The starting design was a 93-residue minibinder that lay against nitrogen regulatory protein PII from Trichococcus, meeting it mainly through its strands, with help from a loop and a helix. The structures described here, and every effect on binding, were inferred by computation and not observed in an experiment.

Target sequence: MKEVTAIIRLNKVTETKQKLAAGGFPGFTCRKVFGRGKNPLIGRDFRETVGHSVLMPKRMFTIVTEDEHVENVIGILLAVNSTGQAGDGKIFVQTIAREYQVRRA

Starting design: GIESIIPLMDDDGKPMVEVKLTEKAAKKILKRIVKEQKVDVSVDSTMEQALELGTAVIKIDGKRYVNVEKDGDDFELYIPLSLLNFDLKEAAN

Predicted complex (target, then binder):
Amino acid sequence: MKEVTAIIRLNKVTETKQKLAAGGFPGFTCRKVFGRGKNPLIGRDFRETVGHSVLMPKRMFTIVTEDEHVENVIGILLAVNSTGQAGDGKIFVQTIAREYQVRRA
Amino acid sequence: GIESIIPLMDDDGKPMVEVKLTEKAAKKILKRIVKEQKVDVSVDSTMEQALELGTAVIKIDGKRYVNVEKDGDDFELYIPLSLLNFDLKEAAN
């Protein structure tokens, strides 16, 4: 079992939710995150337009799925979120050693 | 009303804001933006999508978007500063 984590653009959140659900992955979590990317944040007007410590809003999706479905999840995420531009985000895959259902009866 | 306005930066390093506000204020602000930018979008339909899915997006042009997110009974708007040629607090009333 794997945990797939994706950090993506705000304007892609709606389509990402819809495409994941349509692809058979309706069970995900989505969090607000705020980041400072490694290149695009060094704009020529950054210091003159905005103060310091200004961040970029992003969204972090977490999808837990079986190993045989991981590549399908990644494919959906890339199809929606890849634009070829800096700031498209990143996808991380981690192995889940154990899972327990909190509901026990 | 408007609960908070927080400055942020978009993906291109351009200024934007997060606005936390009521549904009524969100509709008023979105209607103003859509009218001024001459975008063919129903604000009522956008708000319904945000209620159903937790999020919605209005495409302004090839580069700019307004994101709408549900936050409990309230909403958050993510708006490029270049779209705000008006006072947010005045428009929300």

In the binder's first strand, M9 rested on target V54 and hydrogen bonded, backbone to backbone, with target L55. Binder L8, M16 and Y78 gathered around target P57. Binder L53 and T55 met the target helix bearing V13, T14, K17 and Q18, while binder Y65 and N67 lay beside target N11. Salt bridges joined binder D11 to target R9 and K58, binder E69 to target R59, and binder E76 to target K32.

The first step, L53I in the binder's second helix, increased predicted affinity. Like leucine, isoleucine touched target Q18 and made a backbone hydrogen bond to target K17, but it also nestled against that lysine, whose long hydrocarbon stem can suit a nonpolar neighbour. Binder M9 gained contact with target M56, and binder T55 traded its packing on target T14 and K17 for a backbone hydrogen bond to T14. The substitution was carried forward.

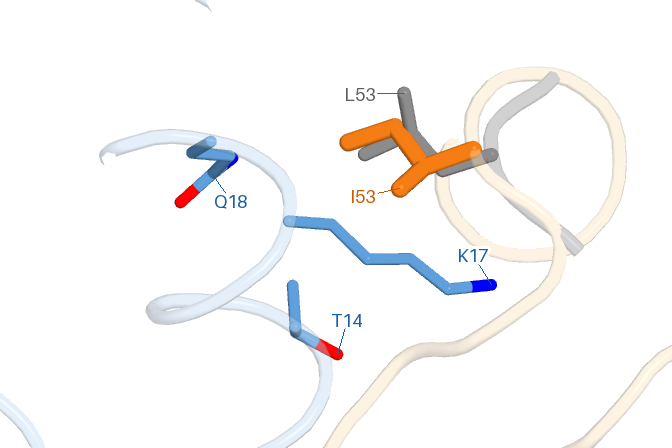
L53I beside target T14, K17 and Q18, with the old side chain in gray, the new one in orange and target residues in blue. Each close-up shows one of several predicted models, with close polar atoms joined by dashes; the text counts only contacts that most of the models share.

With M16L, in the second strand, the design ranked about the same. Leucine covered target P57 as methionine had, suggesting that either nonpolar side chain could serve, although binder T55 lost its backbone hydrogen bond to target T14. Methionine stayed.

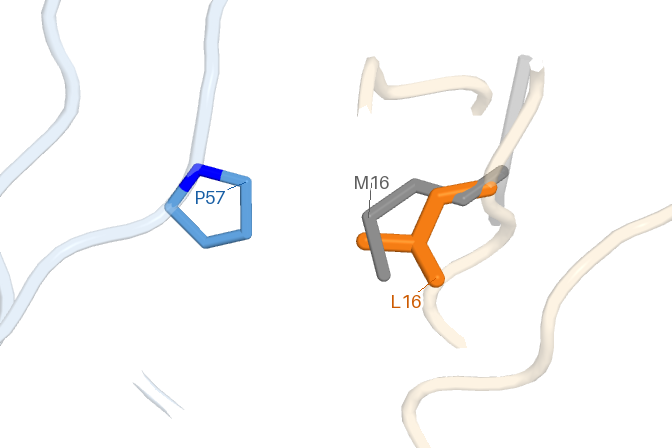
M16L shown with target P57.

T55G, in the third strand, weakened the modelled interaction. Glycine retained the backbone hydrogen bond to target T14 but had no side chain to bond with that residue or touch target V13. Binder I53 also shifted its packing from target K17 to T14. The missing hydroxyl and glycine's flexibility in a strand may both have contributed, and the change was dropped.

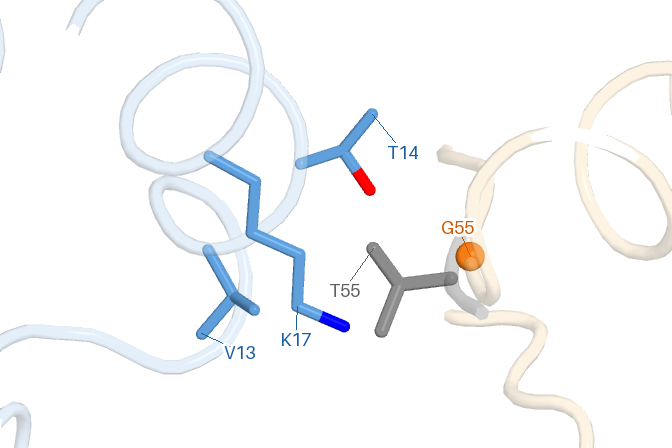
T55G shown with target V13, T14 and K17.

Next door, A56V gave lower predicted affinity than the best design so far. Valine, like alanine, only grazed target T14. Meanwhile binder I53 stopped packing against target K17 and Q18, and binder T55 lost a hydrogen bond to target T14. The added bulk seemed to unsettle its neighbours, and alanine remained.

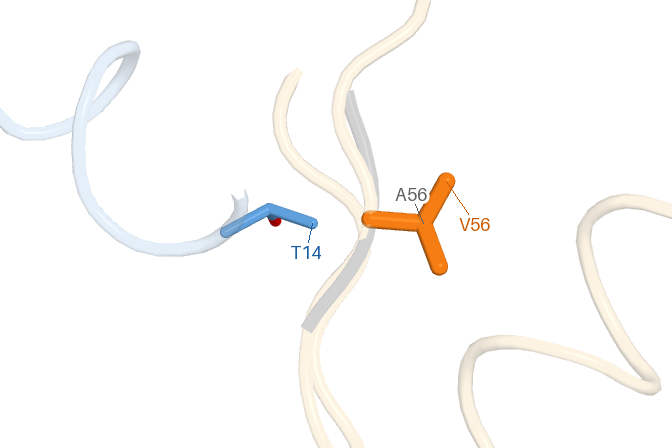
A56V beside target T14.

The loop substitutions D11P and D12S came together, and the design ranked far worse. Binder D11 had formed salt bridges with target R9 and K58, whereas binder D12 had scarcely reached target I42. The variant could not be placed reliably on the target, so its contacts were unknown. Losing the charge pairing was a plausible cause, but proline's rigidity or the serine could also have mattered. Neither was kept.

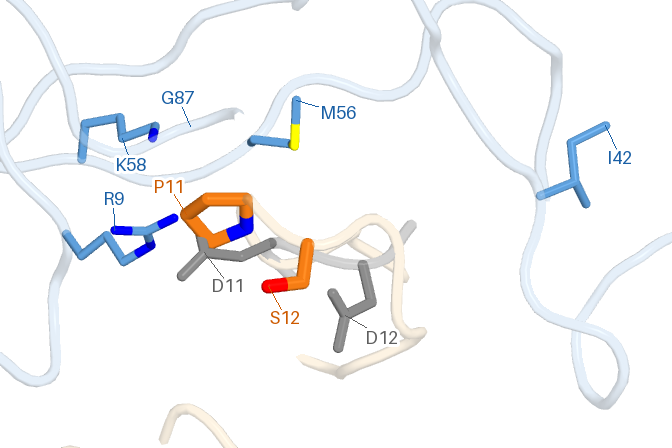
D11P and D12S with target R9, I42 and K58.

Combining P15D in the second strand with A56L decreased predicted affinity. Binder P15 had lain against the ring of target F46, and aspartate instead formed a salt bridge with target R44. Leucine hardly touched target T14, and binder I53 and T55 lost the same contacts as with A56V. Either substitution could have been responsible, and both were discarded.

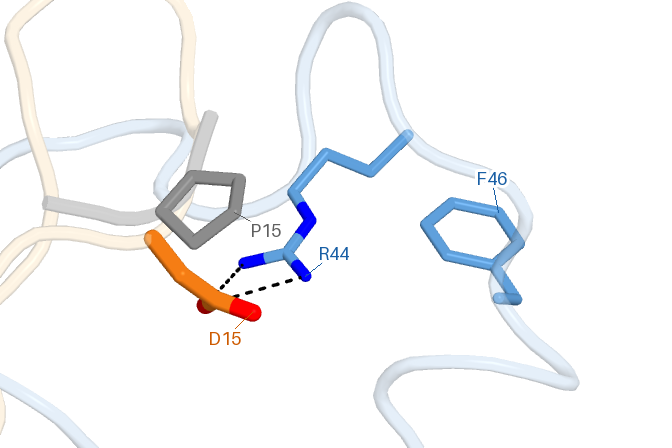
P15D shown with target R44 and F46.

A design carrying Y65F and E69K, both in the fourth strand, was expected to be a much weaker binder. Binder Y65 had rested on target N11, and binder E69 had paired with target R59. No trustworthy arrangement of the new complex emerged. Lysine facing arginine would probably be repelled, though this step could not separate that from the loss of the tyrosine hydroxyl. The pair was set aside.

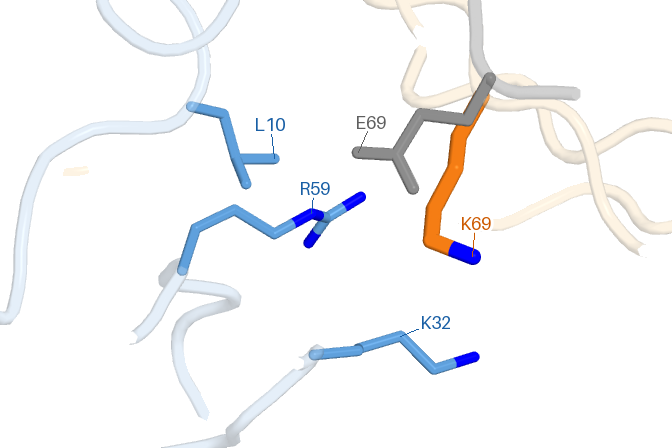
E69K shown with target L10, K32 and R59.

L8M, in the first strand, left predicted affinity essentially unchanged. Both side chains lay against target F34 and P57, so this nonpolar patch appeared to accept either shape. Leucine was retained.

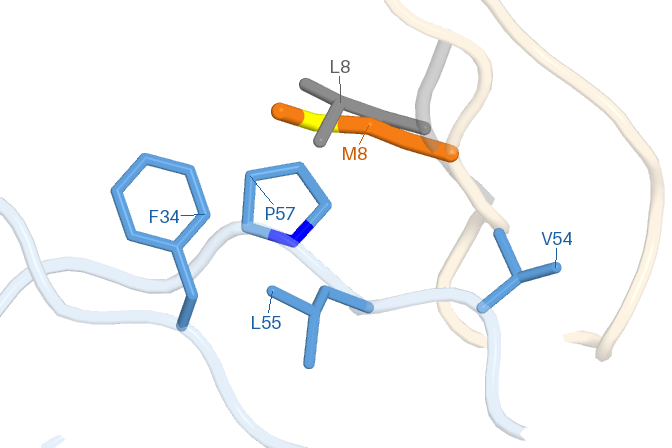
L8M with target F34, V54, L55 and P57.

At the adjacent position, M9F ranked far worse and was not kept. In the best design so far, methionine fitted among target F46, V54 and M56 while its backbone bonded to target L55. The phenylalanine variant had no dependable placement. A rigid ring may have been unable to enter a space that a slender, flexible chain could follow.

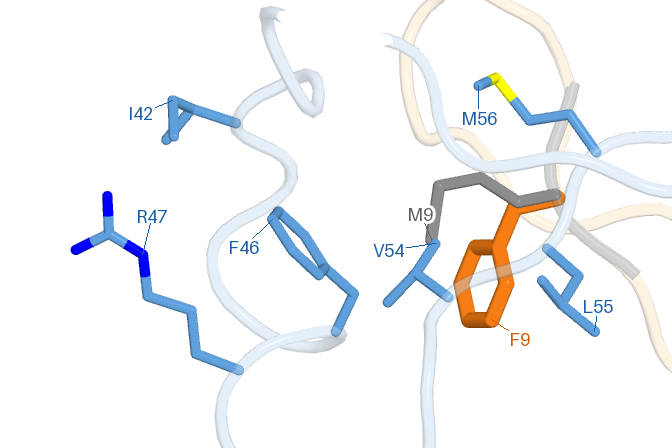
M9F among target F46, V54, L55 and M56.

Predicted affinity was lower with P15L. Leucine preserved the contact with target F46, and binder T55 even gained packing against target T14 and K17, so the contacts did not explain the result. Proline, which stayed, may have helped hold the local backbone in shape.

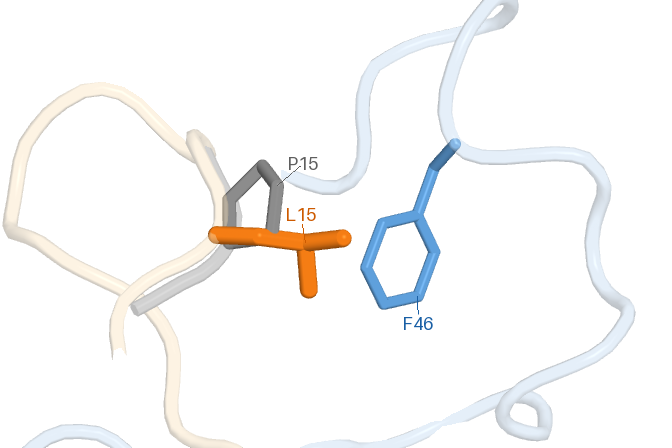
P15L beside target F46.

The modelled interaction also got weaker with Y65E. Glutamate still touched target N11 and added a hydrogen bond to it, and binder T55 gained contact with target T14. However, binder I53 no longer packed against target K17 and Q18. The new bond apparently did not make up for that loss or for the missing aromatic ring, and tyrosine remained.

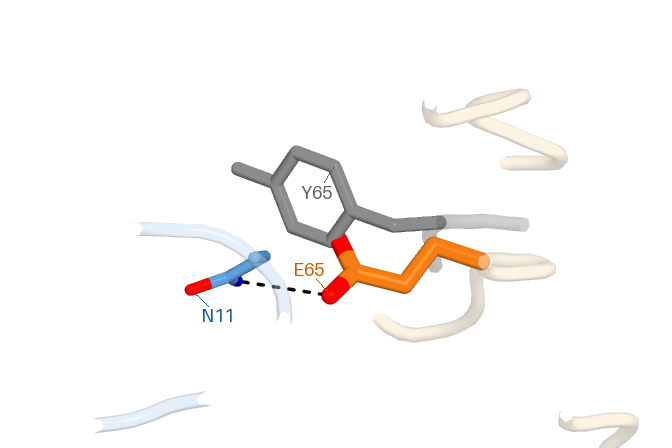
Y65E shown with target N11.

A56I ranked worse than the best design so far and was dropped. Isoleucine merely brushed target T14, while binder I53 lost its packing on target K17 and Q18 and its backbone hydrogen bond to K17. Binder M9 did reach target L41, and binder N67 bonded to the backbone of target L10. Still, every variant with a larger residue at binder position 56 had loosened I53, suggesting that there was little room to spare.

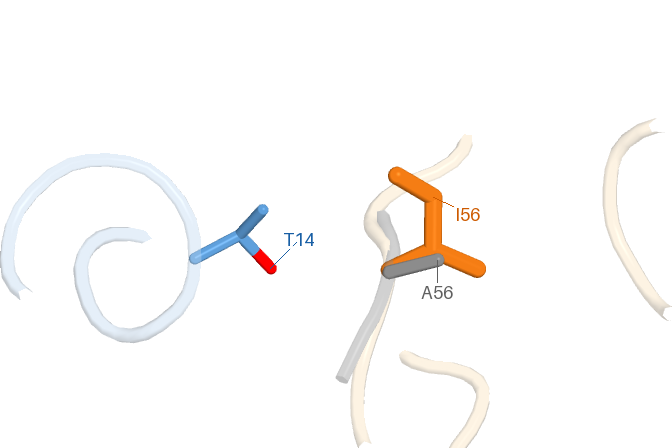
A56I beside target T14.

T55S and V57L, made together in the third strand, increased predicted affinity. Serine gave up threonine's contact with target V13 but hydrogen bonded to target T14 and K17, and leucine lay against target N11 as valine had. Binder M9 gained contact with target L41, while binder I53 lost its packing on target K17. Alongside T55G, this hinted that a hydroxyl suited binder position 55, although neither substitution could be credited alone. Both were carried forward.

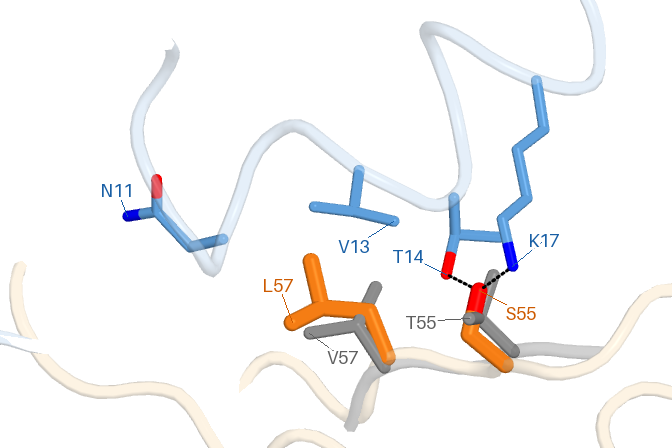
T55S and V57L with target N11, V13, T14 and K17.

With N67F in the fourth strand, the modelled interaction got stronger. Asparagine had touched target L10, and phenylalanine spanned both L10 and V13, probably a better match for those nonpolar side chains. Binder Y65 also reached target L10 and binder I53 regained its packing on target K17, while binder M9 let go of target L41. This became the best design so far.

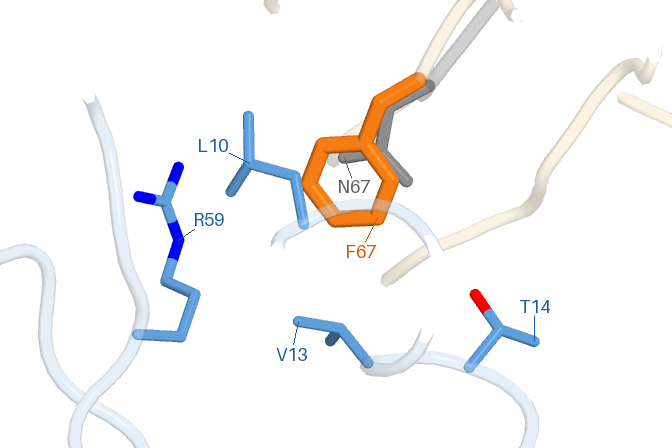
N67F with target L10, V13, T14 and R59.

E18Q, in the second strand, ranked better and was kept. Glutamate had only skimmed target K32 and F34, and glutamine skimmed just F34. The clearer change lay elsewhere, in a new salt bridge from binder D71 to target K32. Removing a nearby negative charge may have freed the lysine to pair with that aspartate.

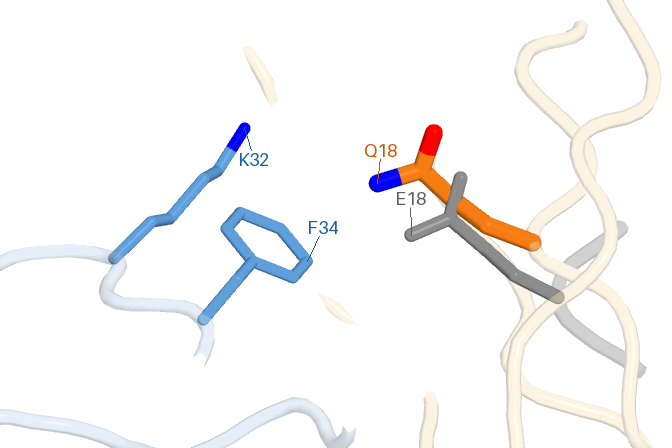
E18Q shown with target K32 and F34.

Predicted affinity decreased sharply when M9V was combined with E69L. Valine kept the backbone hydrogen bond to target L55 and still touched target V54 and M56, but it no longer packed against target R47 or L55. Leucine lay against target K32 and R59 but could not form glutamate's salt bridge. Binder Y78 also lost its hydrogen bond to target R59, and binder I53 its packing on target K17. Shorter reach and lost charge pairing were both plausible causes, and neither substitution was kept.

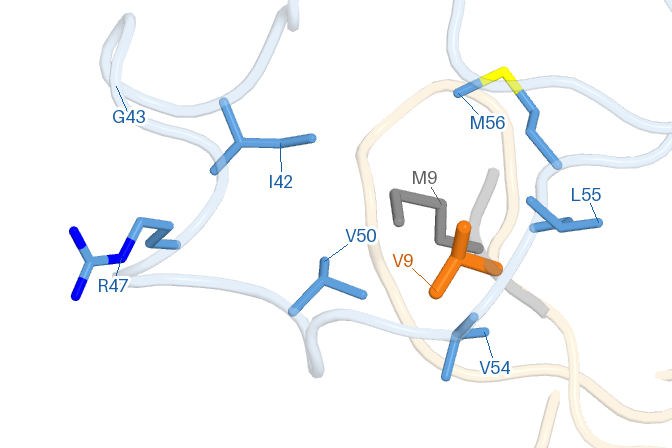
M9V among target R47, V54, L55 and M56.

The best design overall carried E18Q, L53I, T55S, V57L and N67F. It ranked far better than the starting design, and its interface was predicted with confidence.

Final design: GIESIIPLMDDDGKPMVQVKLTEKAAKKILKRIVKEQKVDVSVDSTMEQALEIGSALIKIDGKRYVFVEKDGDDFELYIPLSLLNFDLKEAAN

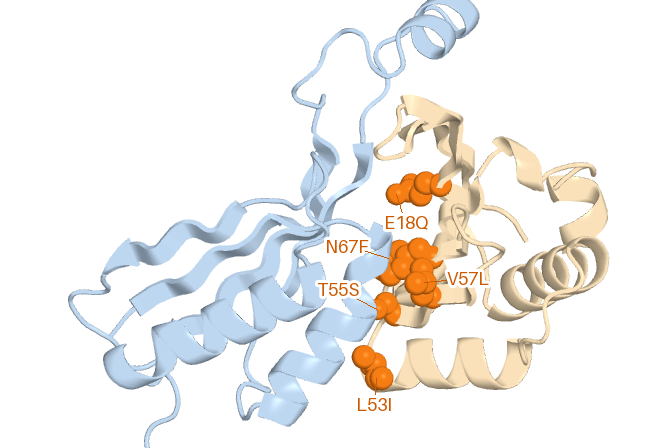
The whole final complex, with the target in pale blue, the binder in pale orange and side chains that differ from the start as orange spheres.

Taken together, the predictions favored closely fitted nonpolar side chains on this target's nonpolar patches. These were a flexible methionine at binder position 9, with its backbone paired to target L55, leucine or methionine at binder positions 8 and 16 over target P57, and proline at binder position 15 against target F46. Around target L10, N11 and V13, they favored the aromatic binder residues Y65 and F67, alongside Y78, which was never varied. Along the target helix, they favored isoleucine at binder position 53, a small alanine at 56 and, as a pair, serine at 55 with leucine at 57.

The target's basic residues were matched by acidic partners in the preferred design: binder D11 for target R9 and K58, binder E69 for target R59, and binder D71 and E76 for target K32, with a neutral glutamine nearby at binder position 18. The case for D11 and E69 rested on paired substitutions, and that for D71 and E76 on contacts alone. On the binder, the predictions argued against phenylalanine at 9, replacing proline at 15, glycine at 55, extra bulk at 56, glutamate at 65, and combinations that removed the acid at 11 or 69.